An arginine projects from a helix of the target, a DUF4325 domain-containing protein from Spiribacter, and both chains of the starting antibody Fv close around it. The structures and binding outcomes described here all come from computation, and none has been measured.

Target sequence: MTSAIKPEGSDLASRATGAALRESIEQSARDDGLATVDLSGVQTLAESFADEAFGVLALRHGVDWVVEHVEFHGASEAVLTTIARVIDRRYPVEVA

Starting design: VH: EVQLQESGPSLVKPSQTLSLTCSVTGDSENSLSWSWIRKFPGNKLEYMGYIIYKILTLYHPSLKSRISITRDTSKNQHYLQLSSVTTEDTATYYCANLVLDYWGEGTLVTVSA VL: DIVLTQSPATLSVTPGDSVSLSCRASQSVSNFLHWYQQKSHESPRLLIKYASTLQSGIPSRFSGSGSGTDFTLSINSVETEDFGMYFCQQEYGVLATFGGGTKLEIK

In silico complex, binder last:
């Protein structure tokens, strides 16, 4: 574990800060092969933030990549469930 | 397209363990999370629990002592085990994704002596 | 436990009628309330997500409204294929719960 990514604040709600977190995750995975996301102290995780940070991440790289390269630390069951729900809603992507 | 199919016995005796398999085909082979739901006679739906692979398993509190949901990624399957069944566990059992927008066809399980 | 109470239990209508189905939550679920249709011998089908967002492929005669604790599914000009069971489902808690359902049947 080289360094943890800790989003600022206990109320994670904006798509812009979600995108910044996703980019940090992608960078850490490129640099270290693993991104550790410290979600301790997070009380509120809006679906819009979660989708931008993790839903889009899974869409770009696939769910297997997320399982292999991302660890969640300190997250509540509610936070983890929100993350899983946003991933599940974007994946699989159907193309007609 | 995602396709889910439940399989297992249609008749189970009281006190036994009910074991069901959900087989998944299509793009959902990479899905992280899976659910089990049952519908009792009289149309009552109960969300039994879910698994978020390698992260979290969460169960309905009334079932917590006798339920197990597991996954085998190499077979694209996930499993329900419900121990110590009674006739009150007679229901149609469905597997689904976590957000419940893809459901299997359902399988009726009767618990009877 | 978040309890969802649906009313009426049965609603008998003639094709062409417009109807509303009620779902009331025991505590606020914000807009994390979804509606499903289940016809005989079929699996549930998602109609409305997040209280009011129509799922792709669902006819526009279906609509949803409400937030917090009071939610309504509306069907404008019921068609014969609409008869069946309707369930609300909350996604606010970590464990989903369902309403008891409303049976929509031909009068």
């Amino acid at each position: 574990m080289t360094s943890a990514i800790k989003p600022e604040g206990s109320d994670l709600a904006s798509r812009a800060t979600g995108a910044a977190l996703r980019e940090s995750i992608e960078q850490s995975a490129r640099d270290d092969g693993l991104a550790t996301v410290d979600l301790s102290g997070v009380q509120t995780l809006a679906e819009s933030f979660a989708d931008e940070a993790f839903g889009v991440l899974a869409l770009r790289h696939g769910v297997d990549w997320v399982v292999e390269h991302v660890e969640f630390h300190g997250a509540s069951e509610a936070v983890l469930t929100t993350i899983a729900r946003v991933i599940d809603r974007r994946y699989p992507v159907e193309v007609a | 397209e995602v396709q889910l199919q439940e399989s297992g016995p249609s008749l189970v005796k009281p006190s036994q363990t009910l074991s069901l398999t959900c087989s998944v085909t299509g793009d959902s082979e990479n899905s992280l999370s899976w659910s089990w739901i049952r519908k009792f006679p009289g149309n009552k739906l109960e969300y039994m629990g879910y698994i978020i692979y390698k992260i979290l398993t969460l169960y309905h509190p009334s079932l917590k002592s006798r339920i197990s949901i597991t996954r085998d990624t190499s077979k694209n399957q996930h499993y329900l085990q419900l121990s110590s069944v009674t006739t009150e566990d007679t229901a149609t059992y469905y597997c689904a994704n976590l957000v419940l927008d893809y459901w299997g066809e359902g399988t009726l399980v009767t618990v009877s002596a | 436990d978040i309890v969802l109470t649906q009313s009426p239990a049965t609603l008998s209508v003639t094709p062409g009628d417009s109807v509303s189905l009620s779902c009331r939550a025991s505590q606020s679920v914000s807009n994390f309330l979804h509606w499903y249709q289940q016809k005989s011998h079929e699996s549930p089908r998602l109609l409305i997500k997040y209280a009011s967002t129509l799922q792709s492929g669902i006819p526009s005669r279906f609509s949803g409204s409400g937030s917090g604790t009071d939610f309504t599914l509306s069907i404008n000009s019921v068609e014969t294929e609409d008869f069946g069971m309707y369930f609300c489902q909350q996604e606010y808690g970590v464990l989903a719960t369902f309403g008891g359902g409303t049976k929509l049947e031909i009068k």

Numbering runs sequentially along each chain, and residues without a heavy-chain or light-chain label belong to the target. The arginine is Arg85, which shares a helical stretch with Leu80, Thr81, Ile83, Ala84, Ile87, Asp88 and Arg89, beside the strand bearing Phe72. Each step mutates the current lead, initially the starting design.

## Step 1: CDR-H3 and CDR-L1

Grafting heavy-chain leucine 98 to asparagine and light-chain phenylalanine 32 to lysine onto the current lead greatly loosens its predicted grip. The leucine lay against Ala84, Arg85 and Asp88, and the phenylalanine against Glu47. The variant cannot be placed reliably, so lost nonpolar packing is only a plausible cause.

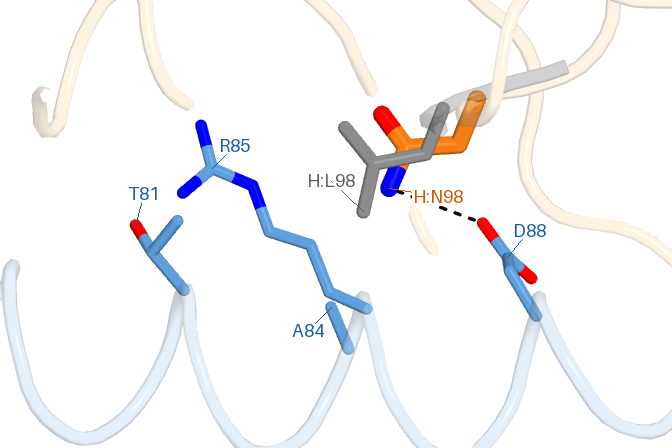
Heavy-chain leucine 98 to asparagine near Thr81, Ala84, Arg85 and Asp88, with the old side chain gray, the new one orange and target residues blue. Only one of the repeated predictions is pictured each time, with dashes for its possible hydrogen bonds; some don't hold up in repeat predictions, and the text doesn't count them.

## Step 2: Two CDR-H2 positions

With heavy-chain tyrosine 50 to threonine and isoleucine 55 to valine installed, the design is expected to prove a far inferior binder. The tyrosine hydrogen-bonded to Thr81, while the isoleucine touched Phe72 and Leu80. Shorter side chains may fall short of these partners, although no dependable pose emerges.

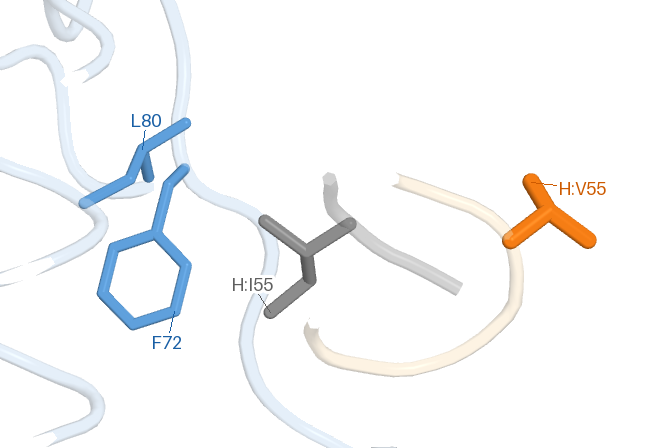
Heavy-chain isoleucine 55 to valine near Phe72 and Leu80, with the variant laid onto the earlier pose.

## Step 3: CDR-H3 and CDR-L3

Predicted affinity decreases following heavy-chain valine 99 to alanine and light-chain leucine 95 to serine. The valine nestled against Arg85, Asp88 and Arg89, whereas the leucine only grazed Arg85. The trimmed valine is therefore the likelier cause, but the variant's pose is uncertain.

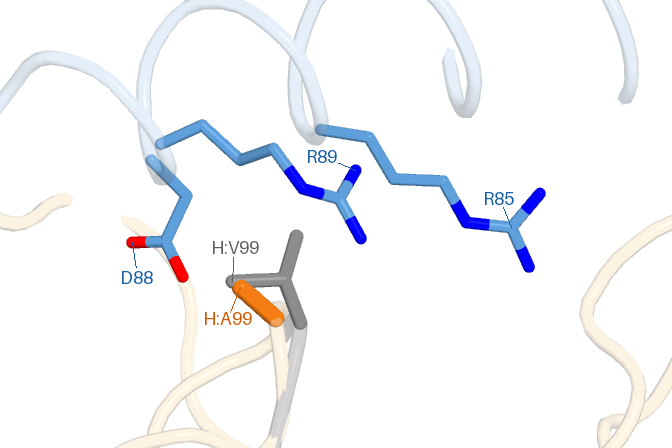
Heavy-chain valine 99 to alanine near Arg85, Asp88 and Arg89, with the variant laid onto the earlier pose.

## Step 4: CDR-H1 and CDR-L3

Mutating heavy-chain serine 33 to tyrosine and light-chain glutamate 91 to leucine is predicted to disfavor complex formation. The glutamate formed a salt bridge with Arg89, which leucine cannot replace. The Fv docks differently, with the tyrosine at Glu77, far along the helix from the serine's slight contacts with Ala84 and Asp88.

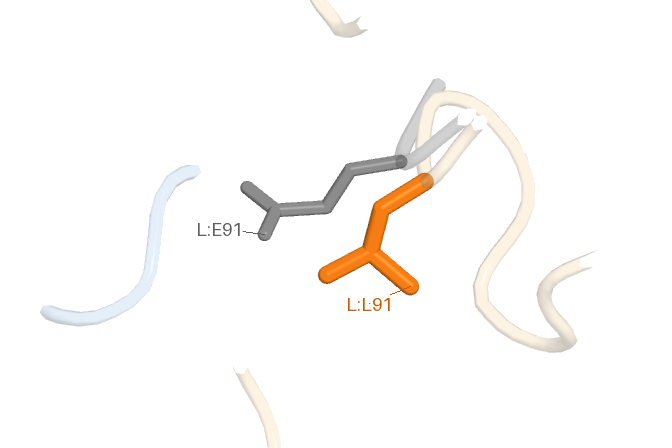
Light-chain glutamate 91 to leucine, with the old binder laid onto the new pose and no target residue close enough to draw.

## Step 5: CDR-H1 and CDR-H2

The variant with heavy-chain aspartate 27 to glycine and leucine 56 to serine is a weaker binder in the prediction. The aspartate hardly reached Tyr91, but the leucine rested on Glu77, and serine merely brushes Leu80. Hydrogen bonds from heavy-chain Asn97 and Val99 to Asp88 also disappear, and a new one from heavy-chain Ser33 apparently does not compensate.

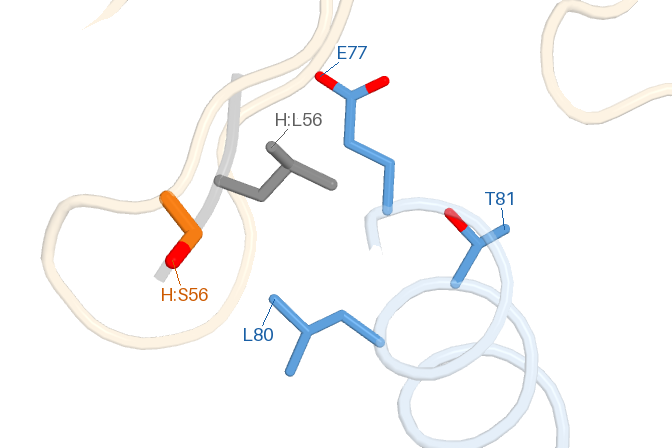
Heavy-chain leucine 56 to serine near Glu77, Leu80 and Thr81.

## Step 6: Heavy-chain positions 53 and 55

Grafting heavy-chain tyrosine 53 to phenylalanine and isoleucine 55 to glycine onto the current lead improves its predicted grip, and both are carried forward. The tyrosine had no stable contact, whereas phenylalanine settles among Phe72, Ile83, Ala84 and Ile87, a nonpolar patch suited to a ring without a hydroxyl. Glycine gives up contact with Phe72 and Leu80 but may make room. Light-chain Glu91 also gains a salt bridge to Arg85.

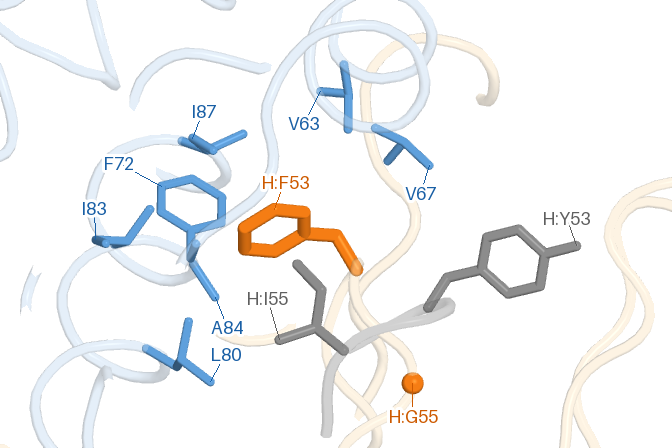
Heavy-chain tyrosine 53 to phenylalanine and isoleucine 55 to glycine near Val63, Val67, Phe72, Leu80, Ile83, Ala84 and Ile87.

## Step 7: CDR-H1 and CDR-H3

With heavy-chain serine 28 to glutamate and aspartate 101 to threonine installed, the design is expected to prove a superior binder, and it becomes the current lead. Local contacts do not explain this: position 28 loses a backbone hydrogen bond to Tyr91, and position 101 has no steady partner before or after. The benefit may be indirect, since heavy-chain Asn30 now hydrogen-bonds to Asp64 and heavy-chain Phe53 reaches Val63.

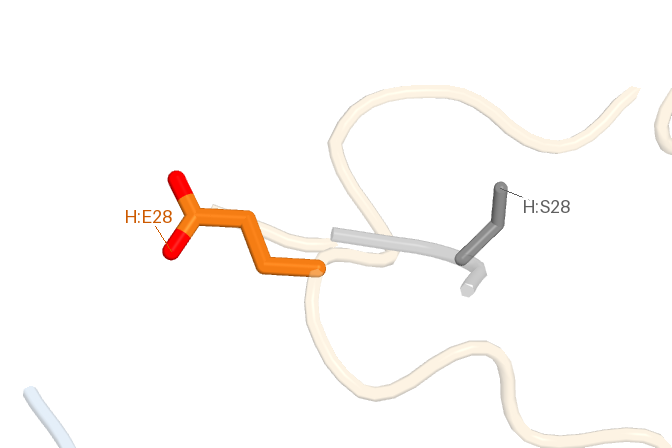
Heavy-chain serine 28 to glutamate, with the old binder laid onto the new pose and no target residue close enough to draw.

## Step 8: Two CDR-H1 positions

Predicted affinity is roughly maintained following heavy-chain asparagine 30 to phenylalanine and serine 33 to proline, and neither is retained. Position 30 still bonds to Asp64, now through its backbone, and proline presses on Asp88. Heavy-chain Phe53 loses Val63 and Val67, so gains and losses may cancel.

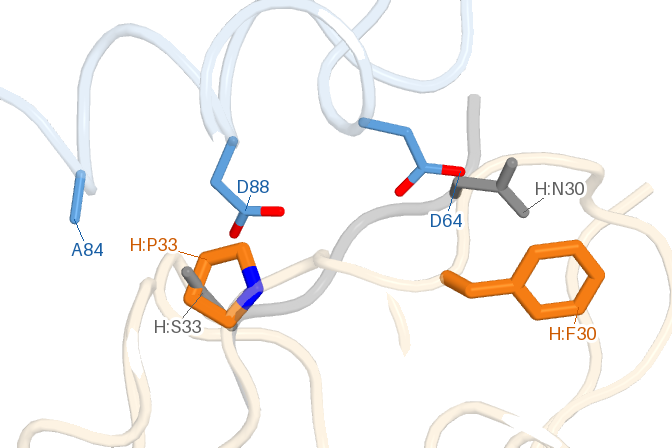
Heavy-chain asparagine 30 to phenylalanine and serine 33 to proline near Asp64, Ala84 and Asp88.

## Step 9: Heavy-chain position 53

Reverting heavy-chain phenylalanine 53 to tyrosine is predicted to disfavor complex formation. The ring keeps Val67, Phe72 and Ala84 but loses Val63, Ile83 and Ile87. This single mutation isolates the hydroxyl, which is probably costly to bury among nonpolar side chains.

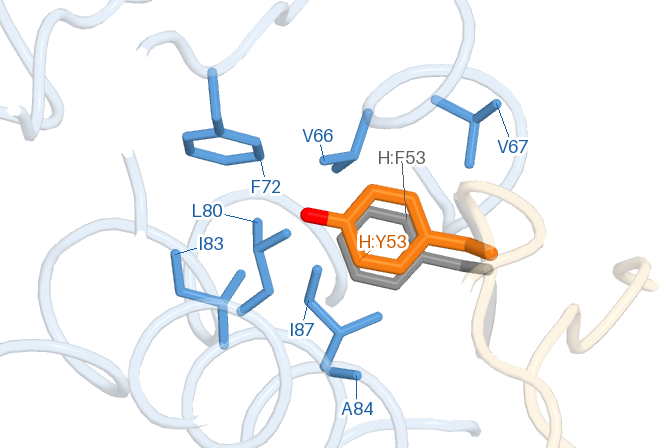
Heavy-chain phenylalanine 53 to tyrosine near Val66, Val67, Phe72, Leu80, Ile83, Ala84 and Ile87.

## Step 10: Heavy-chain position 56

Heavy-chain leucine 56 to tyrosine gives about as effective a binder in the prediction, leaving the current lead in place. Tyrosine keeps Leu80 but releases Glu77. A new salt bridge from heavy-chain Lys54 to Glu71 may offset reduced packing by heavy-chain Phe53.

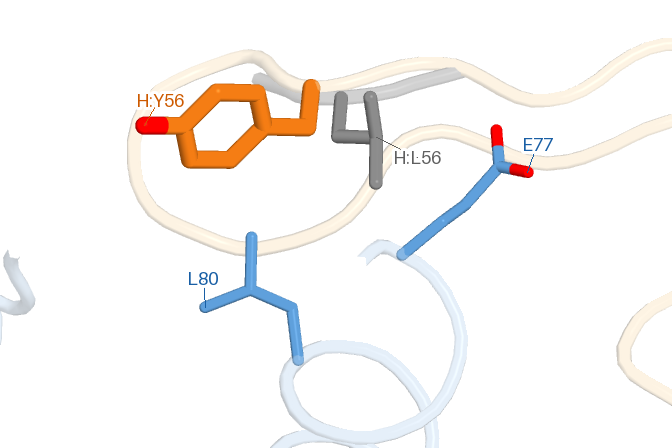
Heavy-chain leucine 56 to tyrosine near Glu77 and Leu80.

## Step 11: Heavy-chain 28 and light-chain 91

Grafting heavy-chain glutamate 28 to valine and light-chain glutamate 91 to glutamine onto the current lead loosens its predicted grip. Position 28 surrenders only a marginal touch on Tyr91. Glutamine preserves the shape of position 91 without the charge that paired with Arg85 and Arg89, and in an altered pose it bonds to the Ala75 backbone. The missing charge is the likelier cause.

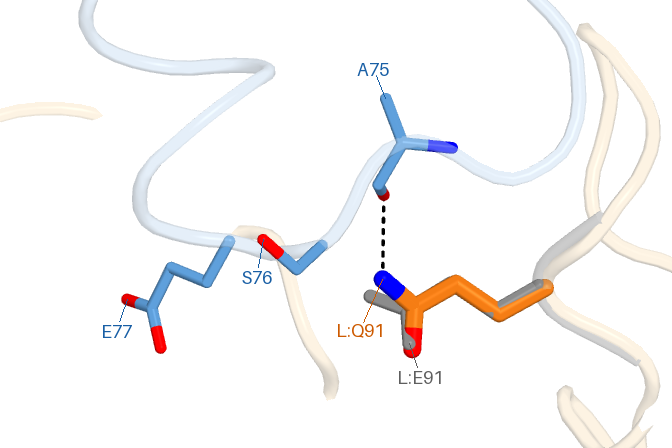
Light-chain glutamate 91 to glutamine near Ala75, Ser76 and Glu77, with the old binder laid onto the new pose.

## Step 12: Two CDR-L3 positions

With light-chain glutamate 91 to glutamine and valine 94 to tryptophan installed, the design is expected to prove a far inferior binder. Both positions held Arg85, and the valine also touched Ala78. The Fv relocates, putting tryptophan against Glu71 and Phe72, which suggests that added bulk compounds the lost charge.

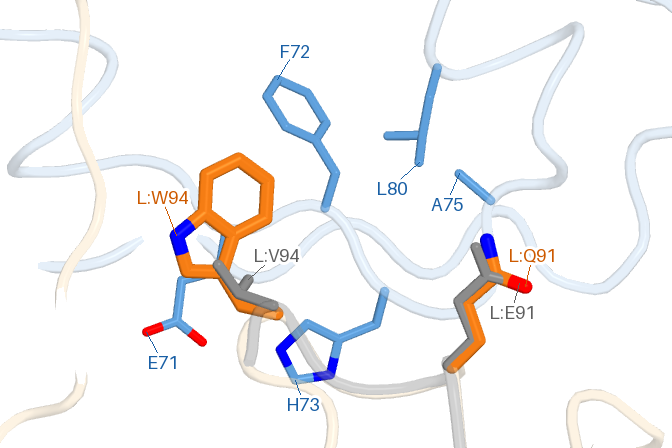
Light-chain valine 94 to tryptophan and glutamate 91 to glutamine near Glu71, Phe72, His73, Ala75 and Leu80, with the old binder laid onto the new pose.

## Step 13: Heavy-chain positions 33 and 97

Predicted affinity decreases sharply following heavy-chain serine 33 to tryptophan and asparagine 97 to lysine. The asparagine hydrogen-bonded to Asp88, but lysine finds no lasting partner despite its complementary charge. Tryptophan lands on Leu80 and Ala84 in a different pose. Either replacement may be too large for the original arrangement.

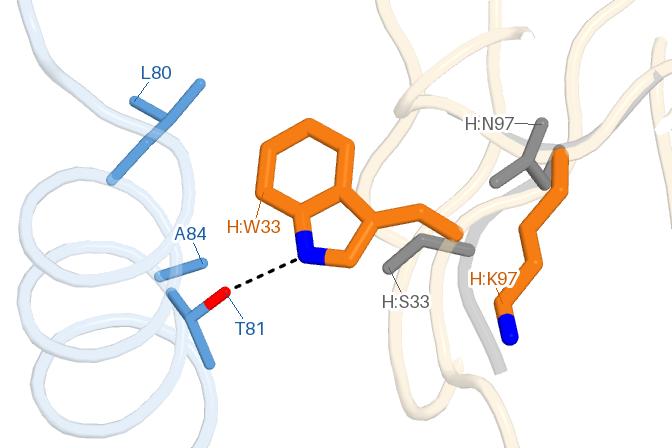
Heavy-chain serine 33 to tryptophan and asparagine 97 to lysine near Leu80, Thr81 and Ala84, with the old binder laid onto the new pose.

## Step 14: CDR-H2 and CDR-L3

Mutating heavy-chain isoleucine 52 to tryptophan and light-chain valine 94 to leucine is predicted to disfavor complex formation strongly. Tryptophan adds Phe72 and Ile83 to the isoleucine's Leu80 and Ala84, and leucine adds Thr81 to the valine's partners. However, heavy-chain Phe53 loses Val63 and Phe72, suggesting that the neighboring rings compete for one patch.

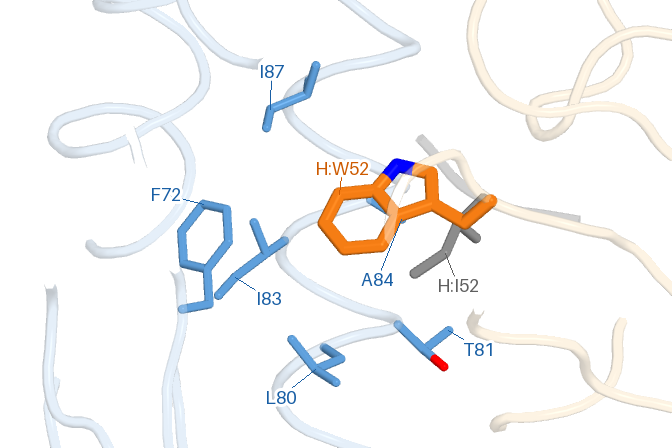
Heavy-chain isoleucine 52 to tryptophan near Phe72, Leu80, Thr81, Ile83, Ala84 and Ile87.

## Step 15: Heavy-chain position 54

Heavy-chain lysine 54 to asparagine yields a roughly equivalent binder in the prediction and is not adopted. Lysine lay on Phe72 and bonded to the backbones of Val67 and Val70, while asparagine just skims Leu80. Those contacts appear dispensable, perhaps because CDR-H1 makes new ones with Asp88 and Tyr91.

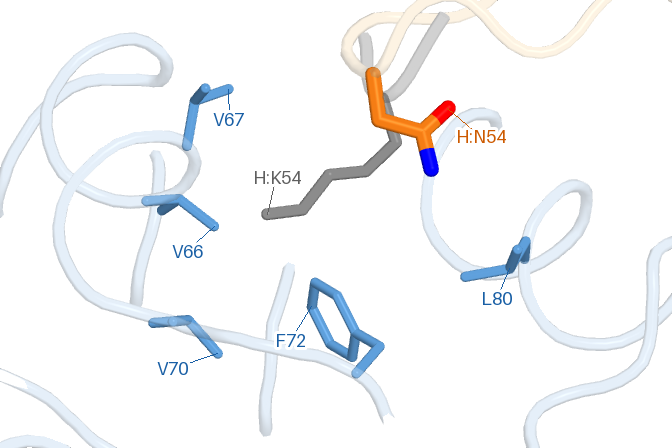
Heavy-chain lysine 54 to asparagine near Val66, Val67, Val70, Phe72 and Leu80.

## Step 16: Heavy-chain position 32

Grafting heavy-chain leucine 32 to glycine onto the current lead improves its predicted grip, and the mutation is kept. The leucine's contact with Val63 vanishes, as does the bond from heavy-chain Asn30 to Asp64, while heavy-chain Ser31 moves against Asp88. Glycine may let the loop settle closer to the helix.

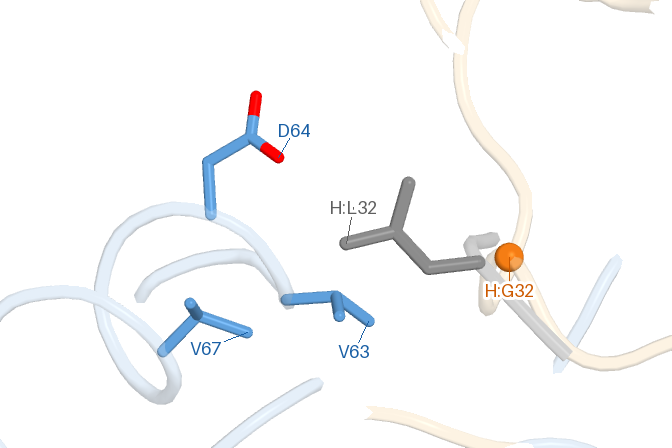
Heavy-chain leucine 32 to glycine near Val63, Asp64 and Val67.

## Step 17: CDR-L1 and CDR-L3

With light-chain phenylalanine 32 to histidine and glycine 93 to glutamine installed, the design is expected to prove a far inferior binder. The ring's contact with Glu47 and the glycine's backbone bond to Arg85 both vanish. The pose shifts, pulling heavy-chain Ser31 off Asp88 and costing heavy-chain Tyr50 its packing on Thr81. A more polar ring or a less pliable loop could be responsible.

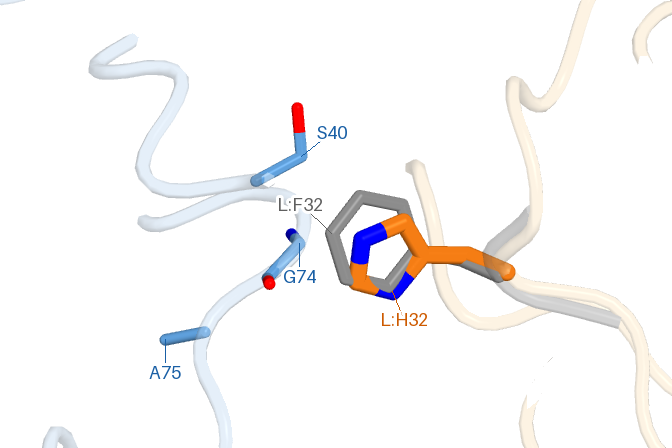
Light-chain phenylalanine 32 to histidine near Ser40, Gly74 and Ala75, with the old binder laid onto the new pose.

## The resulting design

The best design is that of step 16, predicted to bind far better than the start, with a confidently modelled interface. It carries heavy-chain Glu28, Gly32, Phe53, Gly55 and Thr101.

Final design: VH: EVQLQESGPSLVKPSQTLSLTCSVTGDEENSGSWSWIRKFPGNKLEYMGYIIFKGLTLYHPSLKSRISITRDTSKNQHYLQLSSVTTEDTATYYCANLVLTYWGEGTLVTVSA VL: DIVLTQSPATLSVTPGDSVSLSCRASQSVSNFLHWYQQKSHESPRLLIKYASTLQSGIPSRFSGSGSGTDFTLSINSVETEDFGMYFCQQEYGVLATFGGGTKLEIK

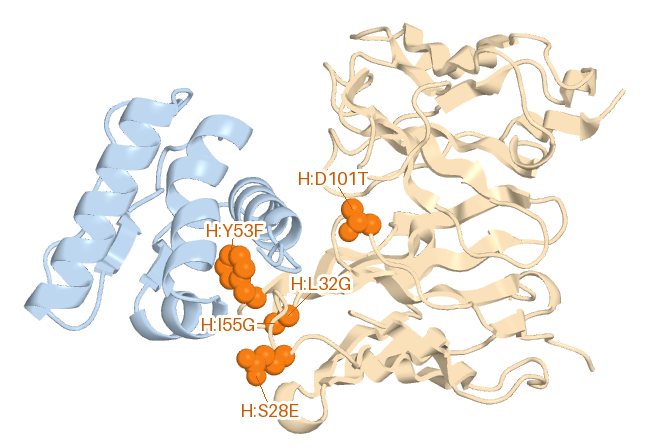
The final complex, with the target pale blue, the binder pale orange and side chains that differ from the start as orange spheres.

The predictions favor a binder that meets both the nonpolar and the charged parts of this site. The patch around Phe72, Leu80, Ile83 and Ala84 prefers phenylalanine to tyrosine at heavy-chain 53, supported by isoleucine at 52, a large side chain at 56 and glycine at 55. Glycine is also favored at heavy-chain 32. Asp88 takes hydrogen bonds from heavy-chain Ser31 and Asn97 and from the backbones of heavy-chain Leu98 and Val99, whose nonpolar side chains cover the helix. Arg85 and Arg89 appear to want a negative charge at light-chain 91, with compact light-chain Gly93 and Val94 offering backbone bonds to Arg85. Heavy-chain Tyr50 at Thr81 and light-chain Phe32 at Glu47 complete the arrangement.

The predictions argue against a hydroxyl in the nonpolar patch. On the less direct evidence of paired mutations, they also discourage neutralizing light-chain Glu91, making the CDR-H3 contacts smaller or more polar, and placing large aromatic rings at heavy-chain 33 or 52 or light-chain 94.